Biochemist: The target is a 2'-5' RNA ligase family protein: MKLKEDILPFNHEFFIRVGQAFPLLNIFRVINEELQSCCNFNTFSSDNNRSNPIAEYPHLTVLDLRNAHFDYVEQFLNETKTYLPCLTELTVFYTNLRIATENFTREETRRNCAKVKQLFIVIPLVHSKDFYLYFPSL

The starting design is a 68-residue minibinder: HVPPARPRVDLGGFIFTAEVDGDELTITERVLPDANYPAFPEVEEEFLQRTIRMARDYAAARERAARQ

A model of the two together, with the target as the first chain:
Amino acid sequence: MKLKEDILPFNHEFFIRVGQAFPLLNIFRVINEELQSCCNFNTFSSDNNRSNPIAEYPHLTVLDLRNAHFDYVEQFLNETKTYLPCLTELTVFYTNLRIATENFTREETRRNCAKVKQLFIVIPLVHSKDFYLYFPSL
Amino acid sequence: HVPPARPRVDLGGFIFTAEVDGDELTITERVLPDANYPAFPEVEEEFLQRTIRMARDYAAARERAARQ
């Protein structure tokens, strides 16, 4: 069995088309229901930089990427790919936020985050034996 | 009331749904462990068009209900 490198179903053009189809979109949630720690899909699909158009979401205020694949986090936070002038609430997995912002130093991801007033960061729980002693009925 | 039509695509272990509620769009994706990963440009377009149609139908139904 062979896996293609472009395994993500939604690419940059898809998000451009969604922004055009829903010009008044206020809340956008992208949910990946696969929360398996043992299955890593290739997160470094970097061969789609031929497009100059930007996905525009001029009225989007709430973006929920808590379970989204890293490439979607990169798509939305990178100002060269997506324009989010009104974004005030962001939900995101911490590790994805750290990688996409290059430890909060990357200028290309700064602009879309600048007006965020409510940041909800999801951090994976690390389970130890002491944790289960405290919650023995789990 | 009008129940929303939910676009759904099942492609060899890839399951996609979309839900539109006014100004809110939720796209859900699930990848099963043994999924085959082909490229699906035609599926993406069909999924988008069905999602757009659902949004239009939902808005029209809400407007009709508000008049009655």
């Amino acid at each position: 069995m062979k896996l293609k490198e472009d395994i993500l179903p939604f690419n940059h053009e898809f998000f451009i088309r969604v922004g055009q189809a829903f010009p008044l979109l206020n809340i956008f949630r992208v949910i990946n229901e696969e929360l398996q720690s043992c299955c890593n899909f290739n997160t470094f699909s970097s061969d789609n930089n031929r497009s100059n158009p930007i996905a525009e979401y001029p009225h989007l205020t709430v973006l929920d990427l808590r379970n989204a694949h890293f490439d979607y986090v990169e798509q939305f936070l990178n100002e060269t790919k997506t324009y989010l002038p009104c974004l005030t609430e962001l939900t995101v997995f911490y590790t994805n936020l750290r990688i996409a912002t290059e430890n909060f130093t990357r200028e290309e991801t700064r602009r879309n985050c600048a007006k965020v007033k409510q940041l909800f960061i999801v951090i994976p729980l690390v389970h130890s034996k002491d944790f289960y002693l405290y919650f023995p009925s789990l | 009331h009008v129940p929303p039509a939910r676009p759904r695509v099942d492609l060899g272990g890839f399951i996609f749904t979309a839900e539109v509620d006014g100004d809110e769009l939720t796209i859900t994706e699930r990848v099963l462990p043994d999924a085959n990963y082909p490229a699906f440009p035609e599926v993406e377009e069909e999924f988008l068009q069905r999602t757009i149609r659902m949004a239009r139908d939902y808005a029209a139904a809400r407007e009709r209900a508000a008049r009655q």

How does it sit?

Structural biologist: Every structure and outcome here is computed, and none is measured. The binder's third strand pairs with a target strand, making backbone hydrogen bonds to target Ile27, Arg29, Ile31 and neighbouring Glu33. Its sheet and helix cover target Phe10, Phe14, Phe22 and Phe28. Binder Glu24 and Glu45 form salt bridges with target Arg29 and Arg17, respectively.

Biochemist: The first step is T26D+A35G. Binder Thr26 touches target Arg29 and Ile31, while loop residue Ala35 has no steady contact. Would the complex be more or less stable?

Structural biologist: Less stable, by prediction, with no reliable pose, so the start remains the current lead. Aspartate may suit the strand poorly, or glycine may loosen the loop.

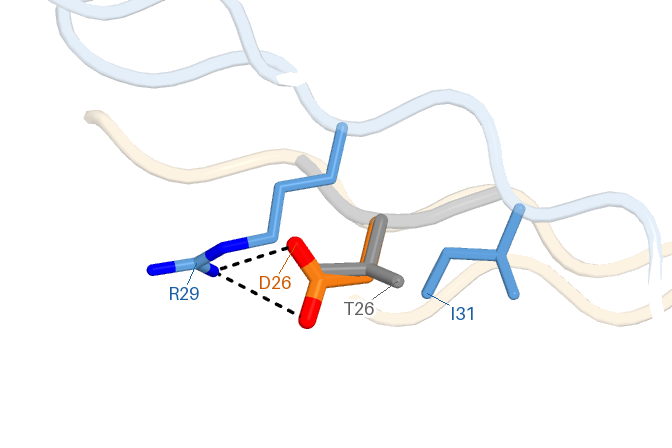
T26D is shown with the old side chain gray, the new one orange, and target Arg29 and Ile31 blue. The close-ups each come from a single predicted structure, whose polar contacts are dashed; some don't hold up in repeat predictions, and the text doesn't count them.

Biochemist: Binder Leu25, on the pairing strand, nestles against target Phe22, Leu25 and Phe28. Should I expect L25E to leave binding intact or change it?

Structural biologist: Expect a change for the worse. No convincing pose emerges, probably because burying a carboxylate among hydrophobic side chains is costly.

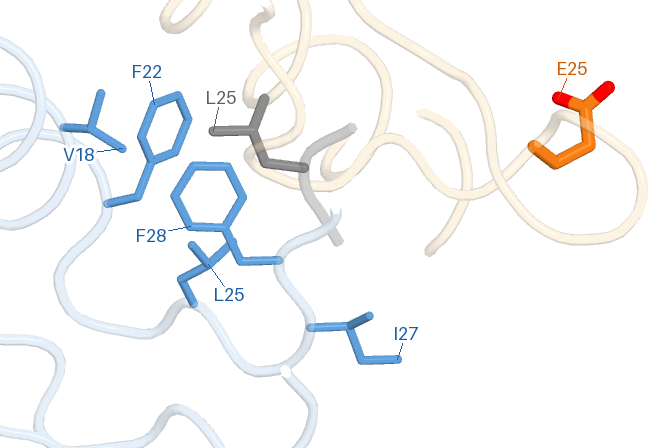
L25E is laid onto the earlier pose, beside target Phe22, Leu25 and Phe28.

Biochemist: Further along, binder Glu29 makes backbone hydrogen bonds with target Ile31 and Glu33. Is E29Q likely to hurt the interaction?

Structural biologist: No, it is predicted to help greatly, and this becomes the current lead. Gln29 keeps those bonds, rests on target Phe10 and hydrogen-bonds to Tyr72. A neutral amide probably suits these aromatic surroundings better than a charge. Among other shifts, binder Tyr37 moves from target Ile7 to Leu8, and binder Met54 reaches target Phe22.

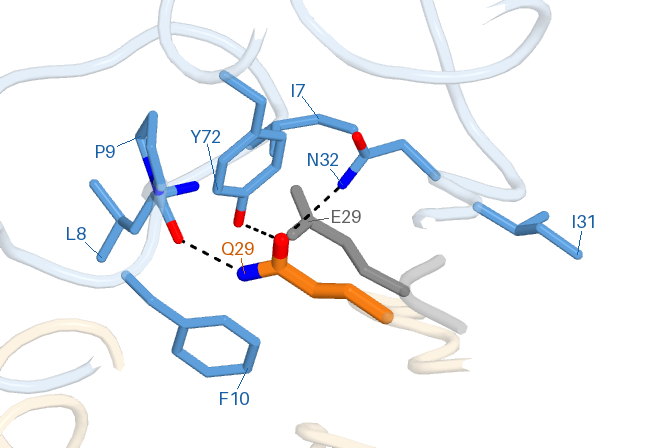
E29Q is shown with target Phe10, Ile31 and Tyr72.

Biochemist: I15S+Q29K replaces that glutamine along with Ile15, a second-strand residue with no lasting target contact. Good or bad for binding?

Structural biologist: Bad; predicted binding drops sharply. Lys29 touches target Leu8 and Phe10 and bonds to the Leu8 backbone, but loses Tyr72. Ser15 makes no steady contact. The lost bond may matter, though this step cannot separate the mutations.

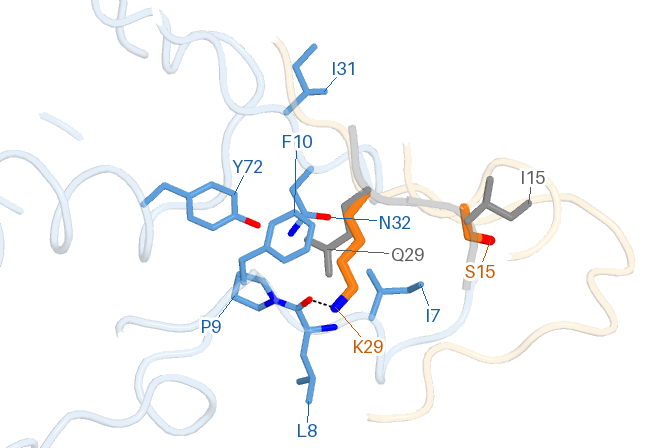
I15S+Q29K is shown with target Leu8, Phe10 and Tyr72.

Biochemist: Tyr37, in the binder's helix, lies against target Leu8 and bonds to the Glu5 backbone. Would Y37P make the complex more or less stable?

Structural biologist: Far less stable in the model. Pro37 keeps neither contact, and binder Met54 leaves target Phe22. Losing the ring and hydroxyl plausibly costs an anchor, at least in this sequence.

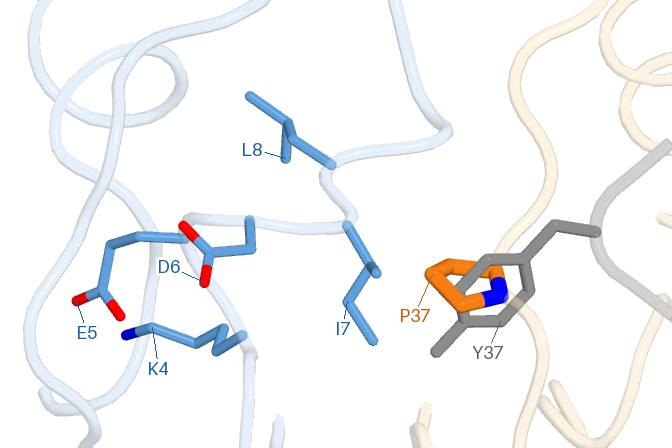
Y37P is shown near target Glu5 and Leu8.

Biochemist: Binder Glu63, late in the helix, has no steady target partner. Does E63A leave binding intact?

Structural biologist: Predicted binding becomes much worse, and the binder cannot be placed reliably. The contacts don't explain why.

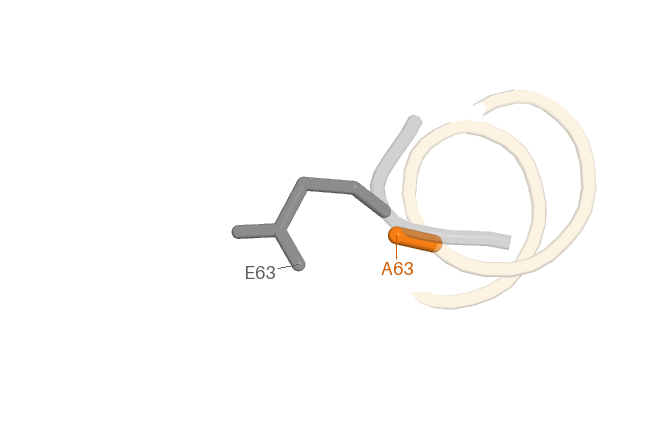
E63A is laid onto the earlier pose, with no target residue close enough to draw.

Biochemist: Binder Gln29 engages target Phe10 and Tyr72, and helix residue Met54 touches target Phe22. Is Q29L+M54Y likely to hurt?

Structural biologist: Yes, the predicted harm is large. Leu29 keeps the backbone pairing but turns to target Pro9, and its side chain cannot hydrogen-bond to Tyr72. Tyr54 finds no steady contact, and binder Val20 also loses target Phe22. Either mutation could be responsible.

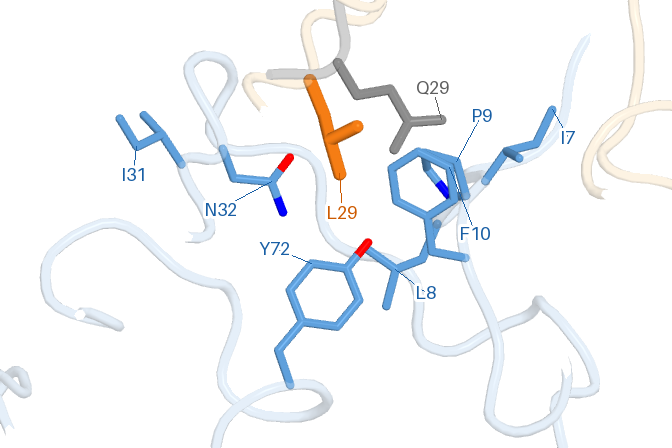
Q29L is shown with target Pro9, Phe10 and Tyr72.

Biochemist: And Q29K alone, replacing the same glutamine: good or bad?

Structural biologist: Bad; computed binding falls steeply even without I15S. Lys29 reaches target Ile7, Leu8 and Phe10 but misses Tyr72, while binder Tyr37 and Phe40 lose their hold on target Leu8. Of glutamate, glutamine, lysine and leucine, only glutamine bonds to Tyr72, suggesting that this site prefers a neutral, polar group.

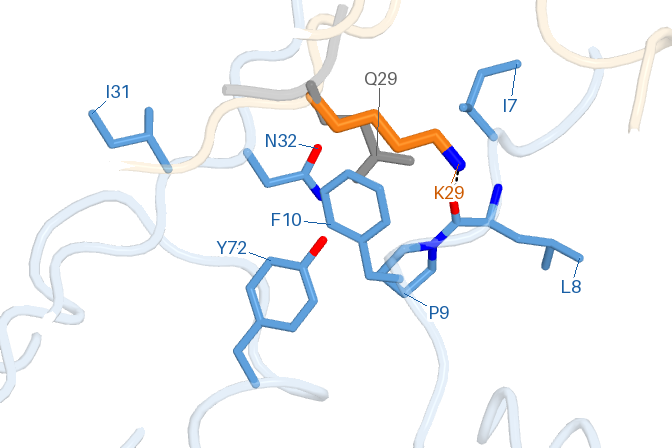
Q29K is shown with target Ile7, Leu8, Phe10 and Tyr72.

Biochemist: Binder Phe16, on the second strand, touches target Phe10, and binder Leu25 sits by target Phe22 and Phe28. With F16H+L25M, is the complex more or less stable?

Structural biologist: Much less stable, by prediction, with no dependable pose. Histidine is more polar and methionine more flexible than the residues they replace, so either might weaken the hydrophobic packing.

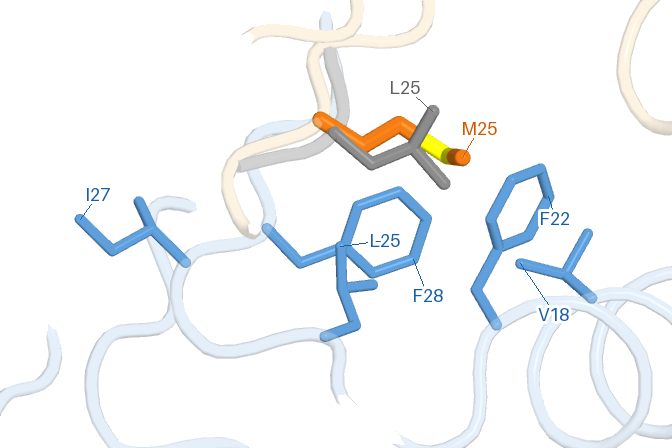
L25M is shown with target Phe22, Leu25 and Phe28.

Biochemist: Glu42, in the binder's helix, makes no regular target contact. Should E42Q change binding?

Structural biologist: It is expected to leave it intact. Gln42 has no steady partner either, so this charge seems dispensable. The current lead still carries only E29Q.

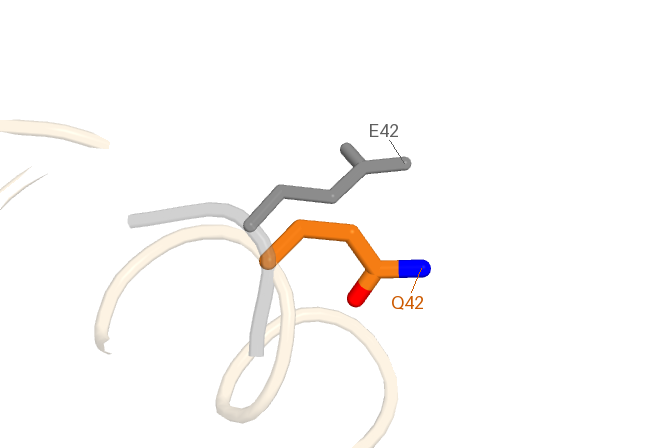
E42Q is shown with no target residue near enough to draw.

Biochemist: Binder Phe16 meets target Phe10, and Arg30 on the pairing strand meets target Glu33. Would F16Y+R30H hurt?

Structural biologist: Yes, badly, according to the prediction. Both new residues keep those partners, but binder Phe40 loses target Leu8 and Phe10, and binder Glu44 loses its bond to the backbone of target Asn11. One or both mutations may disturb the fit against that loop.

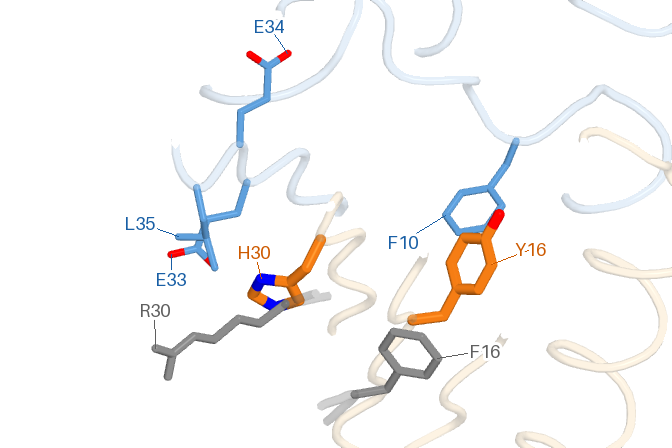
F16Y+R30H is shown with target Phe10 and Glu33.

Biochemist: Leu11, on the binder's first strand, has no steady target contact, while Tyr37 holds target Glu5 and Leu8. L11R+Y37P: good or bad?

Structural biologist: Good; predicted affinity rises, and both mutations join E29Q in the current lead. Pro37 only grazes target Leu8, and Arg11 has no lasting contact. Since Y37P alone is harmful in the same background, L11R appears to make the difference, though the contacts don't show how, or whether it would help alone.

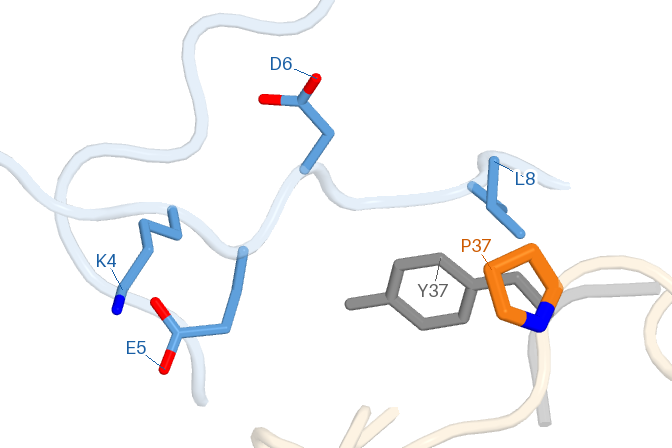
Y37P is shown with target Lys4, Glu5, Asp6 and Leu8.

Biochemist: Ala55, in the binder's helix, lies against target Ala21 and Phe22. Would A55F make the complex more or less stable?

Structural biologist: Less stable, as modelled. Phe55 keeps both partners and binder Ile52 gains target Ala21, but binder Met54 loses target Phe22. The ring may be too bulky where the helix approaches so closely.

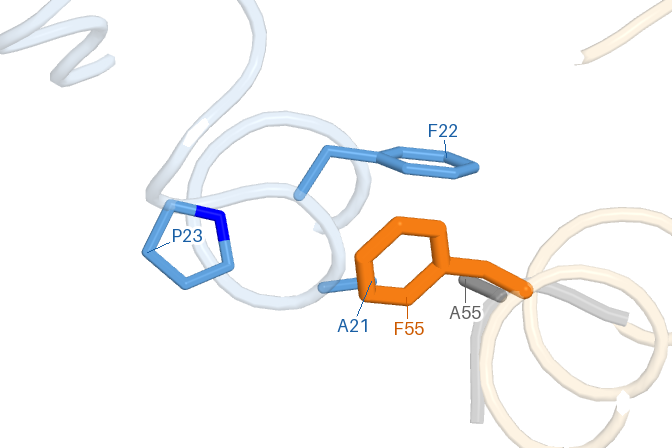
A55F is shown with target Ala21, Phe22 and Pro23.

Biochemist: F47L+A55Y changes that alanine and helix residue Phe47, which contacts target Phe10 and Phe14. Does binding stay intact?

Structural biologist: It is predicted to get far worse, with no trustworthy pose. Tyrosine may crowd position 55, as phenylalanine seems to, while leucine gives up aromatic packing. Their shares of the damage are unknown.

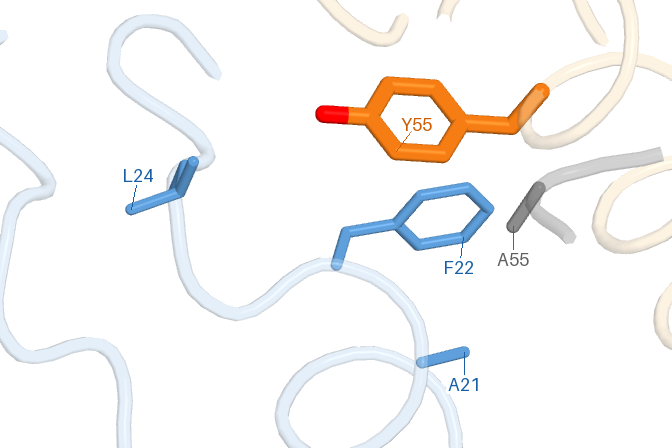
A55Y is shown with target Ala21, Phe22 and Leu24.

Biochemist: Phe40, in the binder's helix, spans target Leu8, Pro9 and Phe10. Is F40I likely to hurt?

Structural biologist: Yes, predicted binding weakens. Ile40 touches target Ile7 instead. Binder Phe14 loses target Leu8, and Gln29 loses the hydrogen bonds it makes in the current lead to target Asn32 and the Leu8 backbone. A broad ring probably supports this loop better than a branched side chain.

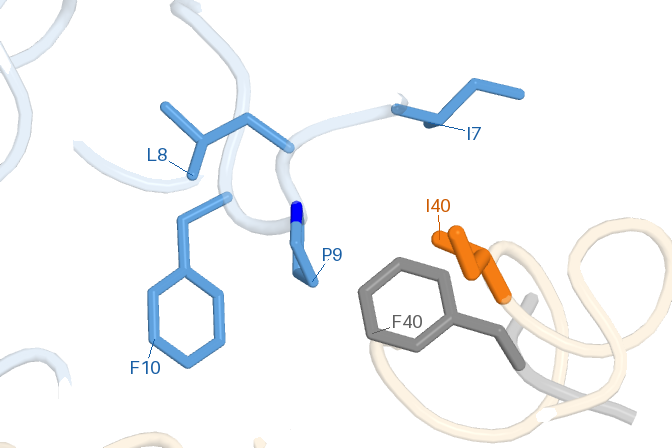
F40I is shown with target Ile7, Leu8, Pro9 and Phe10.

Biochemist: Binder Glu46, also helical, has no consistent target contact. E46L: good or bad?

Structural biologist: Neither, really; computed binding holds steady, and the current lead stays. Binder Gln29 gains packing against target Tyr72 and loses its bond to the Leu8 backbone. Leu46 itself finds no steady partner, which probably explains the tolerance.

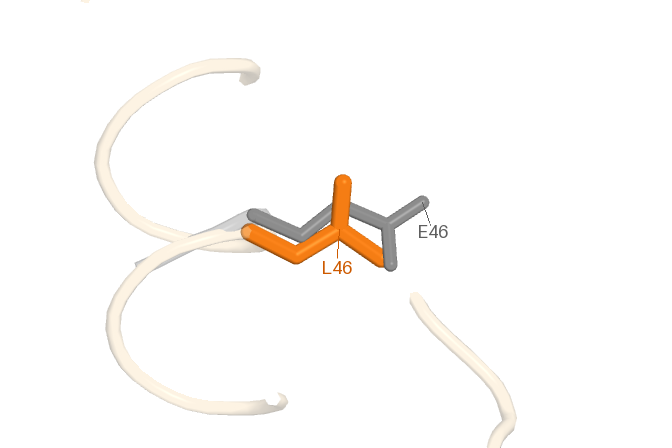
E46L is shown with no target residue within drawing distance.

Biochemist: Besides its hydrophobic packing, binder Leu25 makes backbone bonds with target Ile27 and Arg29. Helix residue Glu44 touches target Phe10 and bonds to the Asn11 backbone. More or less stable with L25P+E44M?

Structural biologist: Far less stable, the prediction says, and no clear pose remains. Proline lacks the backbone amide hydrogen used in strand pairing, and methionine cannot replace glutamate's hydrogen bond. Either loss could contribute.

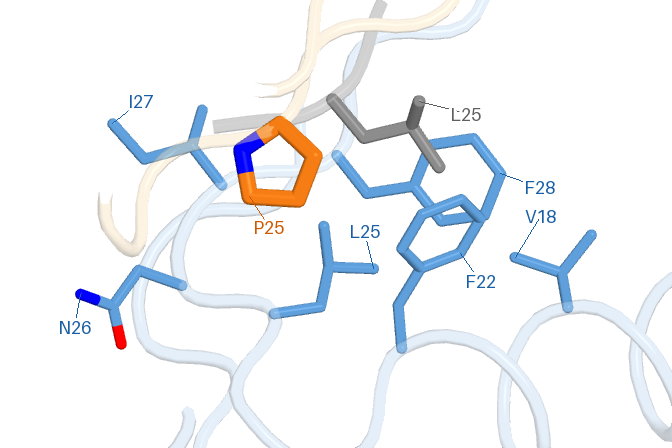
L25P is shown with target Phe22, Ile27 and Phe28.

Biochemist: Binder Pro37 just brushes target Leu8. Should I expect P37A to change binding?

Structural biologist: Expect it to stay intact. Ala37 brushes Leu8 just as lightly, suggesting that proline's ring is not essential. The current lead keeps Pro37.

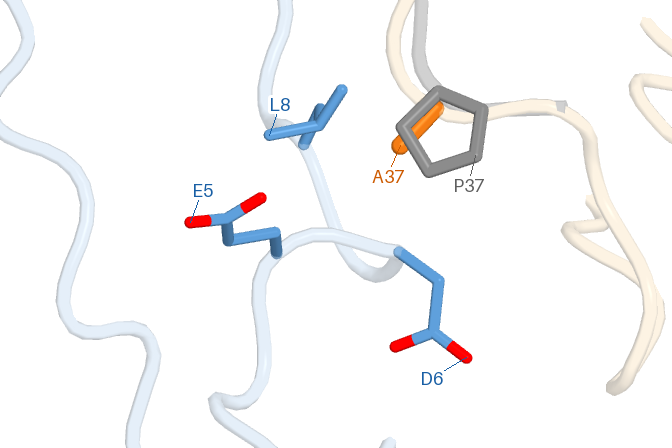
P37A is shown with target Glu5, Asp6 and Leu8.

Biochemist: Binder Phe14, on the second strand, rests on target Leu8, and binder Glu63 still has no steady contact. Would F14Y+E63A hurt?

Structural biologist: No, the predicted interaction is about the same, and the current lead stands. Tyr14 only skims target Leu8, Ala63 has no steady partner, and binder Val31 gains target Ile7. The earlier harm from E63A apparently depends on the surrounding sequence, for reasons the contacts leave unclear.

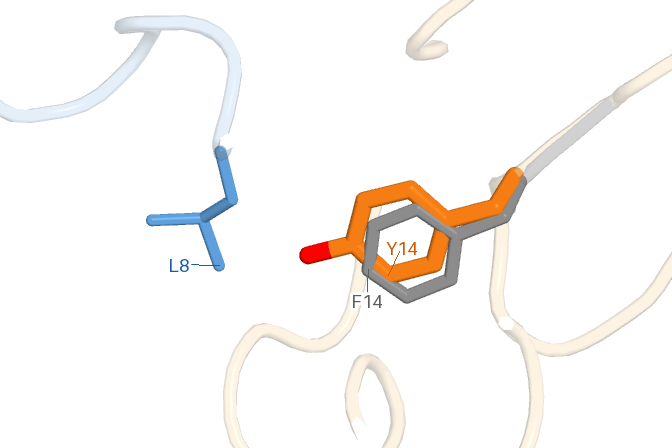
F14Y is shown with target Leu8.

Biochemist: Which design comes out best overall?

Structural biologist: The one carrying L11R+E29Q+Y37P, with a confidently modelled interface and far better predicted binding than the start: HVPPARPRVDRGGFIFTAEVDGDELTITQRVLPDANPPAFPEVEEEFLQRTIRMARDYAAARERAARQ

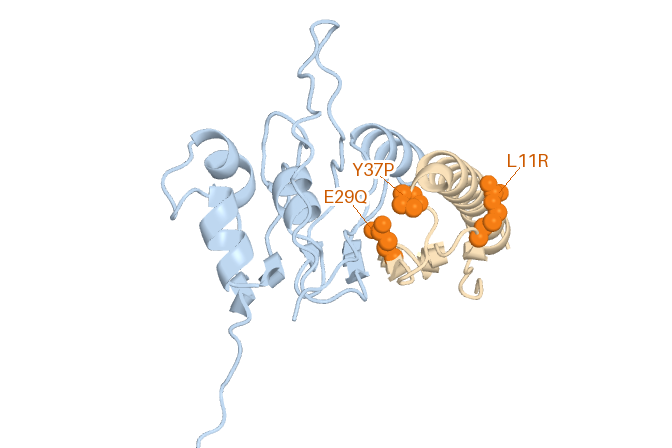
The whole final complex is shown with the target pale blue, the binder pale orange, and the side chains changed by L11R+E29Q+Y37P as orange spheres.

Biochemist: So what does this target want from a binder?

Structural biologist: The predictions favor a strand that pairs with target Ile27 through Glu33, with leucine at binder position 25 facing target Phe22 and Phe28. The clearest gain comes from glutamine at 29, whose neutral amide reaches target Tyr72. They also favor phenylalanine at 40, against target Leu8 to Phe10, and a small residue at 55. Binder Phe16, Thr26, Arg30, Glu44, Phe47 and Met54 look worth keeping, though that evidence comes from paired mutations. Arg11 helps alongside Pro37 without an evident contact, and positions 42 and 46 each tolerate losing their charge.

They disfavor charge or proline at binder position 25, a charged or purely hydrophobic residue at 29, bulky rings at 55, and changes that pull Phe40 away from the target's loop.